# Reading a Nanobody Interface, One Edit at a Time

Target: DUF427 domain-containing protein, from bacteria: MPRAIWNGRVIAESDDTVVVEGNHYFPRDAVRSEYLRASEKHTICVWKGRASYFSLQAEDERAEDAAWFYPKPFRPAARIGGRVAFGSGITIGE

Starting design, a nanobody, with each chain numbered sequentially from its first residue: QVQLVESGGGLVQVGGSLRLSCVVSGSFSSIYILGWYRQAPGKRREMVADILGDDYIYYAGSVKGRFTISRDNAKKTSYLQMNNVKPEDTGVYYCRLASRYDYWGQGTQVTVSS

Predicted starting complex, target first:
């Protein structure tokens, strides 16, 4: 079962991930929301669409813009719509 | 500094409706996640619904189509409209505001009776 691990914390866990370009996209309700914080960051991918971001926070530890999702992906990326992926500093374990 | 107070909980019959309110007070960033969570005894607190940034809204699969989250920025209030309630919706419902910091209310009990 894929798990996203950040600073020794399991922040997401699901058997229902989608892997795109080496990134595991977790269902939103598999992500432990207590670690998520709002971000204004957005990026544009020509085939996936516009990504929105979360920062991660636990006590004194923070990772700026370390998670992203595509709320309205373009059709080729429809399967990752609303799912959350994690960047560097987050380990995917089994 | 930020405080959240839930209200509107109580007893509701299966198939009925209930509206929860959460009044937010204090100073916080204009950028935040606003959401509702619930917890049944002995279980982990689970997400029910979130409003993100530009009104992107996520619902847990178990409530999608039955519950609606909304907000009134002028009143600094979040709402959770619960329709067609089921016994499994019983629990303590918490309002959450997450900006740089994470704020939670004290919770309001919802009990679904047959």
């Amino acid at each position: 079962m894929p798990r996203a691990i950040w600073n020794g914390r399991v922040i997401a866990e699901s058997d229902d991930t989608v892997v795109v370009e080496g990134n595991h996209y977790f269902p939103r309700d598999a992500v432990r929301s207590e670690y998520l914080r709002a971000s204004e960051k957005h990026t544009i991918c020509v085939w996936k669409g516009r990504a929105s971001y979360f920062s991660l926070q636990a006590e004194d530890e923070r990772a700026e813009d370390a998670a992203w999702f595509y709320p309205k992906p373009f059709r080729p990326a429809a399967r990752i719509g609303g799912r959350v992926a994690f960047g560097s500093g987050i380990t995917i374990g089994e | 500094q930020v405080q959240l107070v839930e209200s509107g909980g109580g007893l509701v019959q299966v198939g009925g409706s209930l509206r929860l309110s959460c009044v937010v007070s204090g100073s916080f960033s204009s950028i935040y996640i606003l959401g509702w969570y619930r917890q049944a005894p002995g279980k982990r607190r689970e997400m029910v619904a979130d409003i993100l940034g530009d009104d992107y809204i996520y619902y847990a699969g178990s409530v999608k189509g039955r519950f609606t989250i909304s907000r009134d920025n002028a009143k600094k209030t979040s709402y959770l409209q619960m329709n067609n309630v089921k016994p499994e919706d019983t629990g303590v419902y918490y309002c959450r505001l997450a900006s740089r910091y994470d704020y939670w209310g004290q919770g309001t009990q919802v009990t679904v009776s047959s």

Every structure here is a computed model, and every change in binding comes from a computer's scoring of those predicted interfaces, not from a measurement.

## 1. Y32W with R100E

Q: The first mutant changes two binder residues, Y32 in CDR1 and R100 in CDR3. Is the Y32W, R100E variant predicted to be better, worse or a tie?

A: Worse, by prediction, so the starting design stays the incumbent. In it, binder R100 forms a salt bridge with target E64, lies against target R62, and makes a backbone hydrogen bond to target R37. Binder Y32 only grazes target A38. With both edits in place, the model finds no placement it trusts. A likely reason is charge: glutamate at 100 would set a negative group near the negative E64. The edits came together, though, so W32 may share the blame.

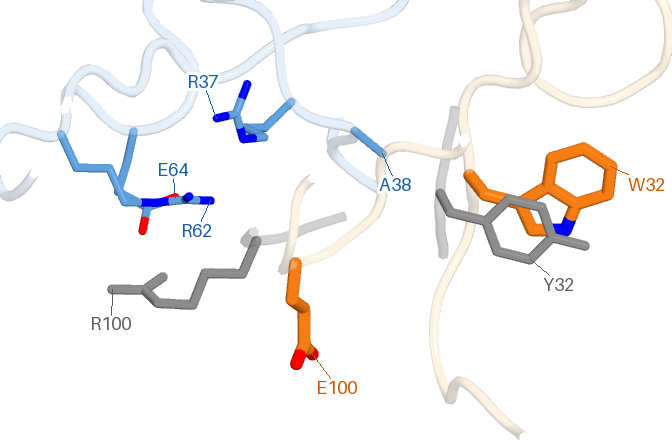
Close-up of R100E and Y32W, with the old side chains in gray, the new ones in orange and target residues R37, A38, R62 and E64 in blue. The close-ups each come from a single predicted structure, whose polar contacts are dashed; a bond that most other predictions lack is treated as absent in the text.

## 2. D50H with R96K

Q: This mutant edits D50 in CDR2 and R96 in CDR3. Do D50H and R96K together raise, lower or preserve the predicted binding?

A: They lower it, according to the model, and the incumbent stands. Before the edits, binder D50 pairs with target R28 in a salt bridge. The side chain of binder R96 hydrogen-bonds to the backbone of target S33 and L36, despite sitting near the positively charged target R37. Afterwards, neither residue has a dependable position. Histidine lacks aspartate's negative charge, so losing the partner for R28 probably hurts. Lysine keeps the positive charge at 96, and this pair cannot show how much that swap matters.

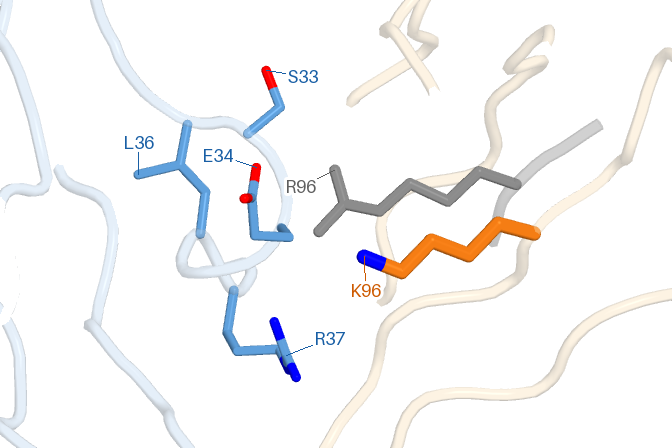
Close-up of R96K, with target residues S33, E34, L36 and R37.

## 3. Y58W with Y101D

Q: Here the edits are Y58W in CDR2 and Y101D in CDR3. What consequence do they have for the binder's hold on the target?

A: Binding is predicted to become stronger, and this mutant becomes the incumbent. Binder Y58 rests against target R28, F69 and G82. W58 keeps R28 and F69, adds target F54, and gains a side-chain hydrogen bond to the backbone of G82. Nearby, binder M47 reaches R28, and binder Y56 trades target K72 for F69 and G82, while binder Y37 loses its hydrogen bond to target S33. Position 101 has only a marginal contact with target R37 before and after. Tryptophan's larger aromatic surface plausibly helps, but the paired edits leave the credit unassigned.

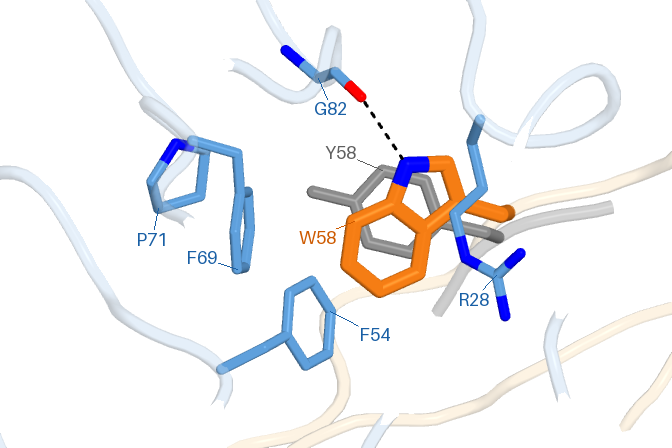
Close-up of Y58W, with target residues R28, F54, F69, P71 and G82.

## 4. D102E

Q: D102 sits in CDR3. Should D102E be considered a gain-of-binding variant?

A: No, binding is predicted to be about neutral, and the incumbent is kept. Binder D102 touches target R37 and forms a salt bridge with it, and E102 does both as well. The one listed loss is elsewhere, where binder R44 no longer rests against target R32. Since both side chains are acids, the unchanged charge probably accounts for the unchanged result. The extra length of glutamate seems to matter little here.

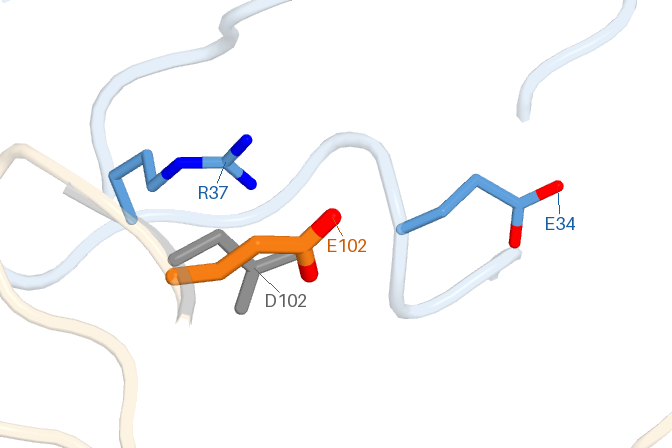
Close-up of D102E, with target residues E34 and R37.

## 5. S99T

Q: S99 is also in CDR3. Is the S99T mutant predicted to be better, worse or a tie?

A: Better, in the model's ranking, so T99 is carried forward. The contact at this position does not change: binder residue 99 shares a backbone-to-backbone hydrogen bond with target A38 both before and after. Other contacts actually thin out, as binder I33 moves off target L36 and R37, and binder L52 moves off target F54. Threonine is slightly larger than serine and equally able to hydrogen-bond, but nothing in the contacts shows where the predicted gain comes from. It is best taken as an unexplained improvement.

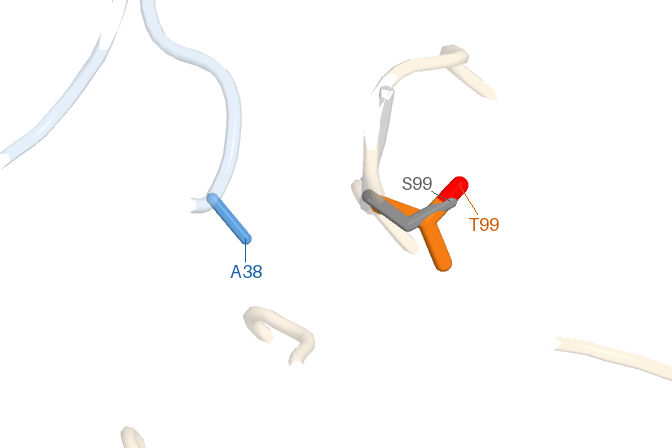
Close-up of S99T, with target residue A38.

## 6. I31T

Q: I31 belongs to CDR1. Does I31T raise, lower or preserve the predicted binding?

A: It lowers it, in the model's view, and the incumbent keeps I31. That isoleucine lies against target E40. T31 stays there and even adds a hydrogen bond to E40, so a new polar contact does not guarantee a better design. The surroundings shift in both directions: binder I33 exchanges target A38 for L36, and binder L52 picks up target R28 and F54, while binder Y37 leaves target S33 and binder M47 leaves target D29. One reasonable inference is that threonine, being smaller and more polar, gives up greasy surface that this spot rewards.

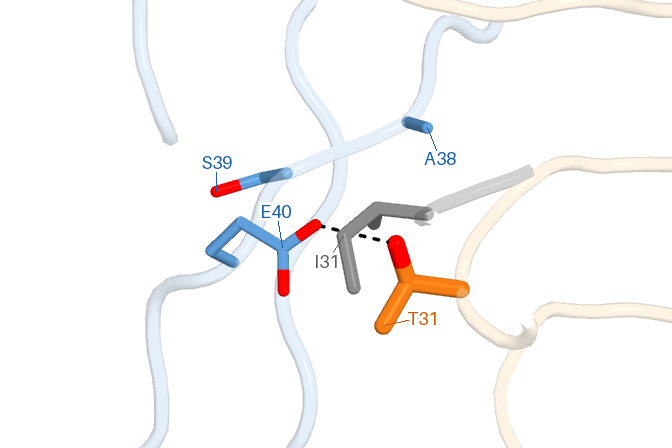
Close-up of I31T, with target residues A38, S39 and E40.

## 7. R96I

Q: Position 96 in CDR3 comes up again, this time alone. What consequence does R96I have for binding?

A: Binding is predicted to become much weaker, and the edit is dropped. In the incumbent, the side chain of binder R96 hydrogen-bonds to the backbone of target S33 and L36, although two positive target residues, R28 and R37, are close by. With isoleucine, the model can no longer place the residue reliably. An isoleucine side chain cannot hydrogen-bond at all, which probably explains much of the loss. Removing an arginine from a positively charged neighborhood might sound helpful, but the prediction says otherwise.

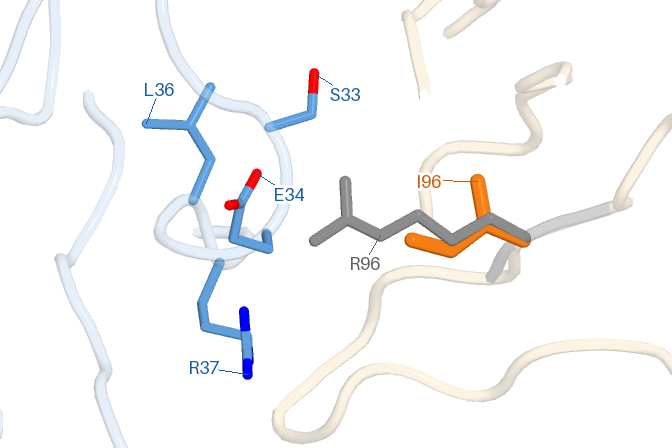
Close-up of R96I, with the variant laid onto the earlier design's pose and target residues S33, E34, L36 and R37 drawn.

## 8. L52T

Q: L52 sits in CDR2. Should L52T be considered a gain-of-binding variant?

A: Yes, it is predicted to gain binding, and T52 joins the incumbent. The local contacts would not suggest this: binder L52 rests on target F69, whereas T52 holds no lasting contact with the target. The gains appear at other positions. Binder I31 now reaches target A38, binder Y37 hydrogen-bonds to target S33, and binder R96 lies against S33 as well. A smaller residue at 52 may let its neighbors settle better, but that is only a guess, and the contacts do not prove it.

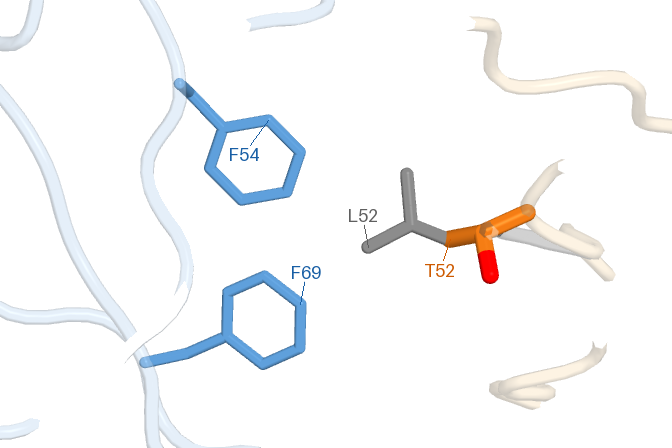
Close-up of L52T, with target residues F54 and F69.

## 9. Y56S with A98I

Q: This mutant pairs Y56S in CDR2 with A98I in CDR3. Is it predicted to be better, worse or a tie?

A: Worse, and by a large margin in the prediction, so neither edit is kept. Binder Y56 covers target F69, P71 and G82, while S56 has just a faint contact with P71. Binder A98 lies at the edge of target L36 and A38, and I98 leans on target R37 instead. Binder W58 does gain G82, but binder I31 loses A38, and binder R96 loses its contact with target S33 and its closeness to R28. Serine has no aromatic ring to cover that surface, which is a likely part of the damage. The share due to A98I stays unknown.

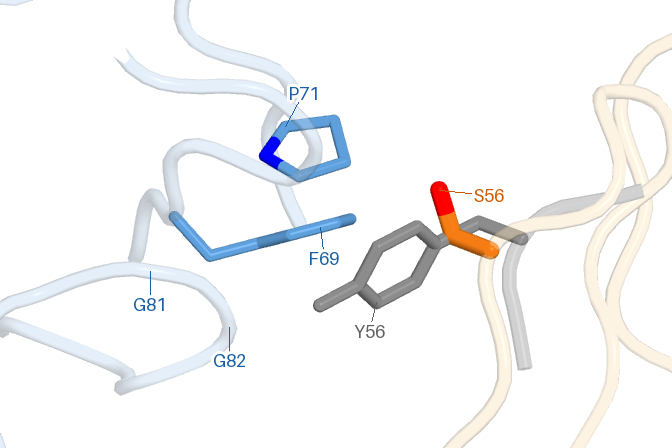
Close-up of Y56S, with target residues F69, P71, G81 and G82.

## 10. I33T

Q: I33 is in CDR1. Does I33T raise, lower or preserve the predicted binding?

A: It raises it, the model predicts, and T33 enters the incumbent. Binder I33 sits against target A38 and F54, while T33 keeps only slight contact with both. Binder Y37 also loses its hydrogen bond to target S33. On contacts alone this looks like a step back, so they do not explain the predicted gain. What can be said is that a greasy side chain does not appear to be needed at position 33.

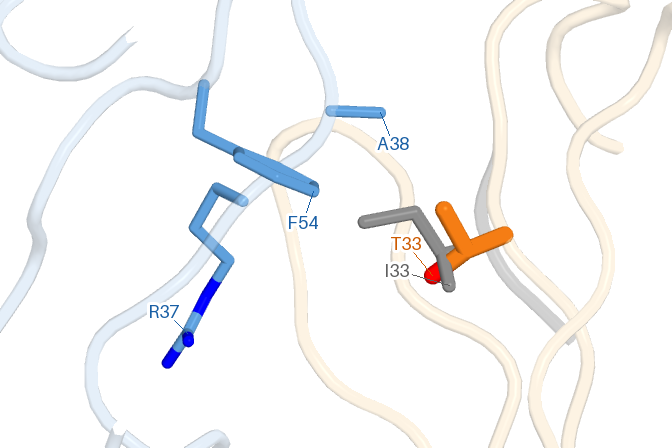
Close-up of I33T, with target residues R37, A38 and F54.

## 11. W58N

Q: The CDR2 tryptophan is now edited by itself. What consequence does W58N have for binding?

A: Binding is predicted to become far weaker, and W58 stays. In the incumbent, binder W58 spreads over target R28, F54 and F69, and its side chain hydrogen-bonds to the backbone of G82. With N58, the model offers no trustworthy position. Asparagine can hydrogen-bond, but it is small and has no aromatic ring, so it probably cannot replace the surface that tryptophan lays over the two phenylalanines.

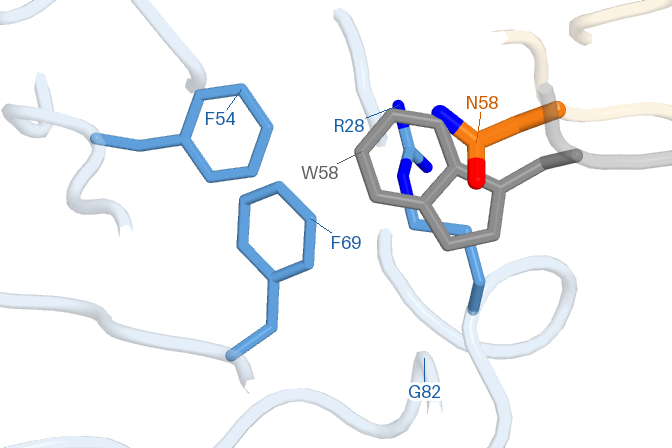
Close-up of W58N, with target residues R28, F54, F69 and G82.

## 12. T33K with R100D

Q: The edits here are T33K in CDR1 and R100D in CDR3. Should this double mutant be considered a gain of binding?

A: No, it is predicted to lose binding heavily, and the incumbent is unchanged. Binder R100 holds target E64 through a salt bridge and makes a backbone hydrogen bond to target R62, whose positive charge is also near. Binder T33 has only light contact with target A38 and F54. After the edits, both positions lack a believable placement. Aspartate at 100 would bring a negative charge toward the negative E64, a probable cause of trouble. Lysine at 33 arrived at the same time, so the two effects cannot be separated.

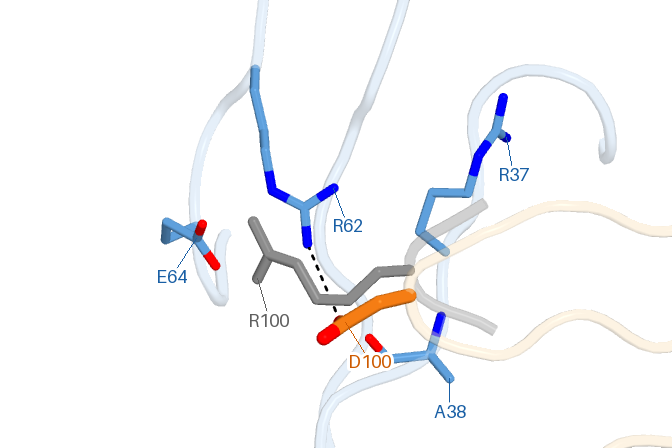
Close-up of R100D, with target residues R37, A38, R62 and E64.

## 13. I31H

Q: Position 31 in CDR1 returns. Is I31H predicted to be better, worse or a tie?

A: Worse, and far so in the computed ranking, which leaves I31 in place. Binder I31 now lies against target A38, S39 and E40, but H31 keeps no stable contact with any of them. Binder Y37 regains its hydrogen bond to target S33, which evidently does not make up for it in the model. Histidine is a polar ring in place of a greasy side chain, and that change in character is the likeliest reason.

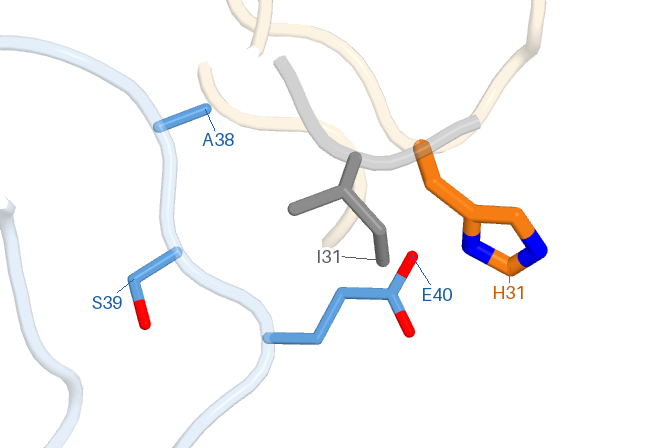
Close-up of I31H, with target residues A38, S39 and E40.

## 14. R96S

Q: R96 in CDR3 is tested with a small polar residue. Does R96S raise, lower or preserve binding?

A: It lowers it sharply, by prediction, and R96 is retained. The arginine side chain hydrogen-bonds to the backbone of target S33 and L36 and also rests against S33, with target R28 and R37 nearby. S96 makes no lasting contact. Binder Y37 forms a hydrogen bond to S33, but the ranking still falls. Serine can hydrogen-bond, so polarity alone seems insufficient; it is probably too short to do arginine's job.

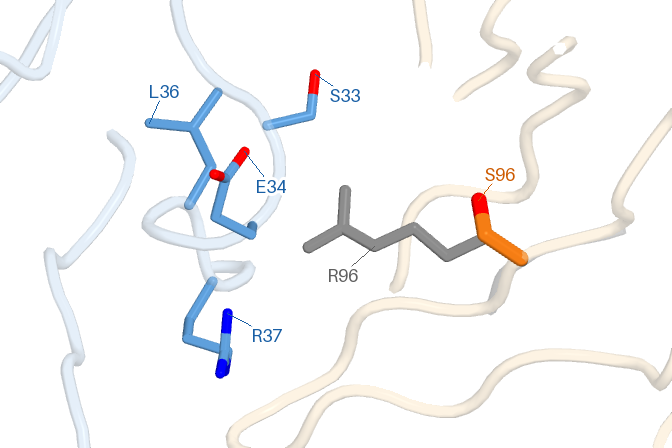
Close-up of R96S, with target residues S33, E34, L36 and R37.

## 15. Y56F

Q: Y56 in CDR2 loses only its hydroxyl group. What consequence does Y56F have for binding?

A: Almost none; binding is predicted to be about unchanged, and the incumbent keeps Y56. Both the tyrosine and the phenylalanine lie against target F69, P71 and G82. The aromatic ring is common to the two, so the ring probably does the work here, with the hydroxyl adding little.

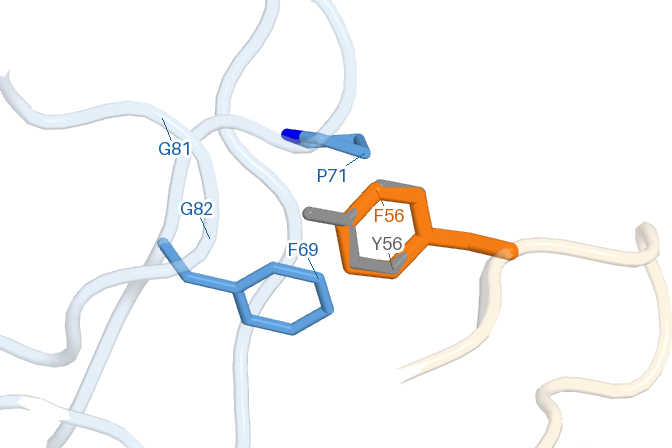
Close-up of Y56F, with target residues F69, P71, G81 and G82.

## 16. I31V

Q: In CDR1, I31V trims a greasy side chain slightly. Should it be considered a gain-of-binding variant?

A: No, the prediction is roughly neutral, and the incumbent holds. V31 meets the same target residues as I31: A38, S39 and E40. Valine is one carbon smaller but still branched and hydrophobic, which likely explains why the model sees little difference.

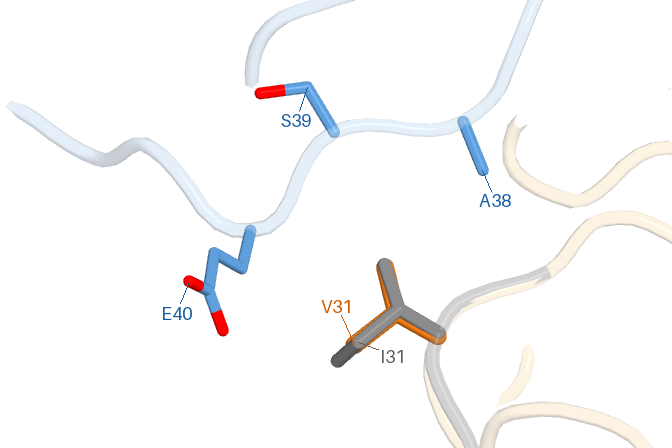
Close-up of I31V, with target residues A38, S39 and E40.

## 17. I31Y

Q: The same position now receives a large aromatic residue. Is I31Y predicted to be better, worse or a tie?

A: Worse, in the model's ranking, so I31 remains. Y31 still lies against target S39 and E40 but gives up A38. Tyrosine is much bulkier than isoleucine and carries a polar hydroxyl, so it is probably a poorer match for this small patch. Extra size is not an advantage here.

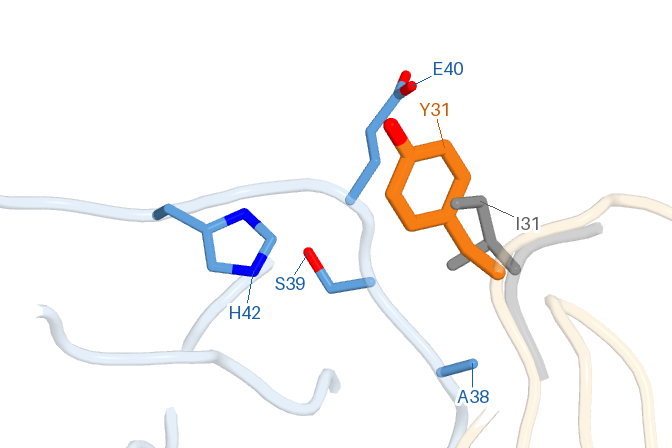
Close-up of I31Y, with target residues A38, S39, E40 and H42.

## 18. T52L with W58F

Q: Two CDR2 residues change together, T52L and W58F. Do they raise, lower or preserve binding?

A: They lower it by a wide margin, as predicted, and the incumbent survives. L52 gains a firm contact with target F69, where T52 had only a weak one. F58 still covers target R28, F54 and F69 and touches G82, but the side-chain hydrogen bond to the backbone of G82 is gone. Binder Y56 also moves off G82. Phenylalanine's side chain cannot hydrogen-bond, so that loss is a plausible cause. With two edits at once, L52 may contribute too.

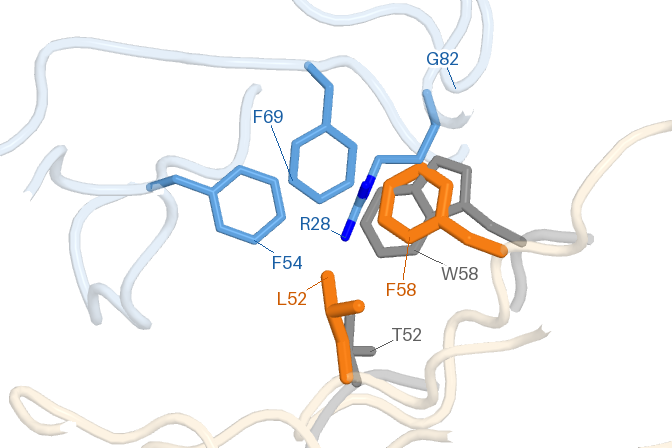
Close-up of W58F and T52L, with target residues R28, F54, F69 and G82.

## 19. R96T

Q: One more edit falls on the CDR3 arginine. What consequence does R96T have for binding?

A: Binding is predicted to become much weaker, and R96 stays. T96 has no steady contact with the target, so the side-chain hydrogen bonds to the backbone of target S33 and L36 disappear, along with the contact on S33. Binder Y37 again picks up a hydrogen bond to S33 without rescuing the design. Like serine, threonine is polar but short and uncharged, and it probably cannot stand in for arginine.

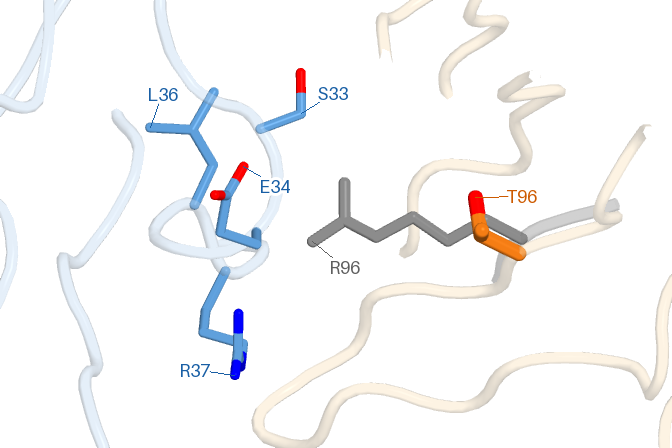
Close-up of R96T, with target residues S33, E34, L36 and R37.

## The overall best

The best design is the incumbent left by the I33T mutant. It carries I33T, L52T, Y58W, S99T and Y101D, and it is predicted to bind far better than the starting design.

Final design: QVQLVESGGGLVQVGGSLRLSCVVSGSFSSIYTLGWYRQAPGKRREMVADITGDDYIWYAGSVKGRFTISRDNAKKTSYLQMNNVKPEDTGVYYCRLATRDDYWGQGTQVTVSS

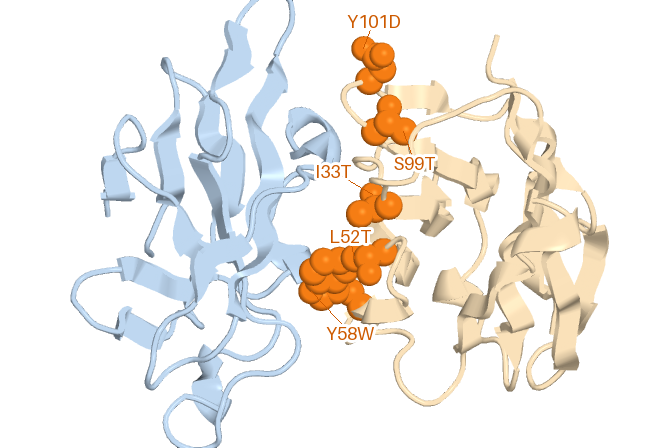
The whole final complex, with the target in pale blue, the binder in pale orange and the side chains that differ from the start as orange spheres.

## What this target wants from a binder

The predictions favor arginine at binder position 96, where the side chain hydrogen-bonds to the backbone of target S33 and L36. Isoleucine, serine and threonine each fare far worse there on their own. Lysine was tried only alongside D50H, so its own effect is open.

At position 58, they favor a broad aromatic side chain that can also hydrogen-bond, covering target R28, F54 and F69 and reaching G82. Asparagine alone is far worse. The evidence for tryptophan over tyrosine or phenylalanine comes from paired edits and is less certain. Position 56 wants an aromatic ring against F69, P71 and G82, and tyrosine and phenylalanine serve about equally.

Position 31 suits a compact, greasy residue, either isoleucine or valine, near A38, S39 and E40. Threonine, tyrosine and especially histidine are best avoided.

Charges should complement the target. An acid at 102, aspartate or glutamate, pairs with R37. Aspartate at 50 pairs with R28 and arginine at 100 with E64, and reversing or removing those charges looks unwise, though both positions were tested only in pairs.

Finally, more contact is not always better. Threonine is favored over isoleucine at 33 and over leucine at 52 despite touching the target less, and over serine at 99 with no visible change in its contact. The contacts do not explain these gains, so they are better treated as observations about this model than as general rules.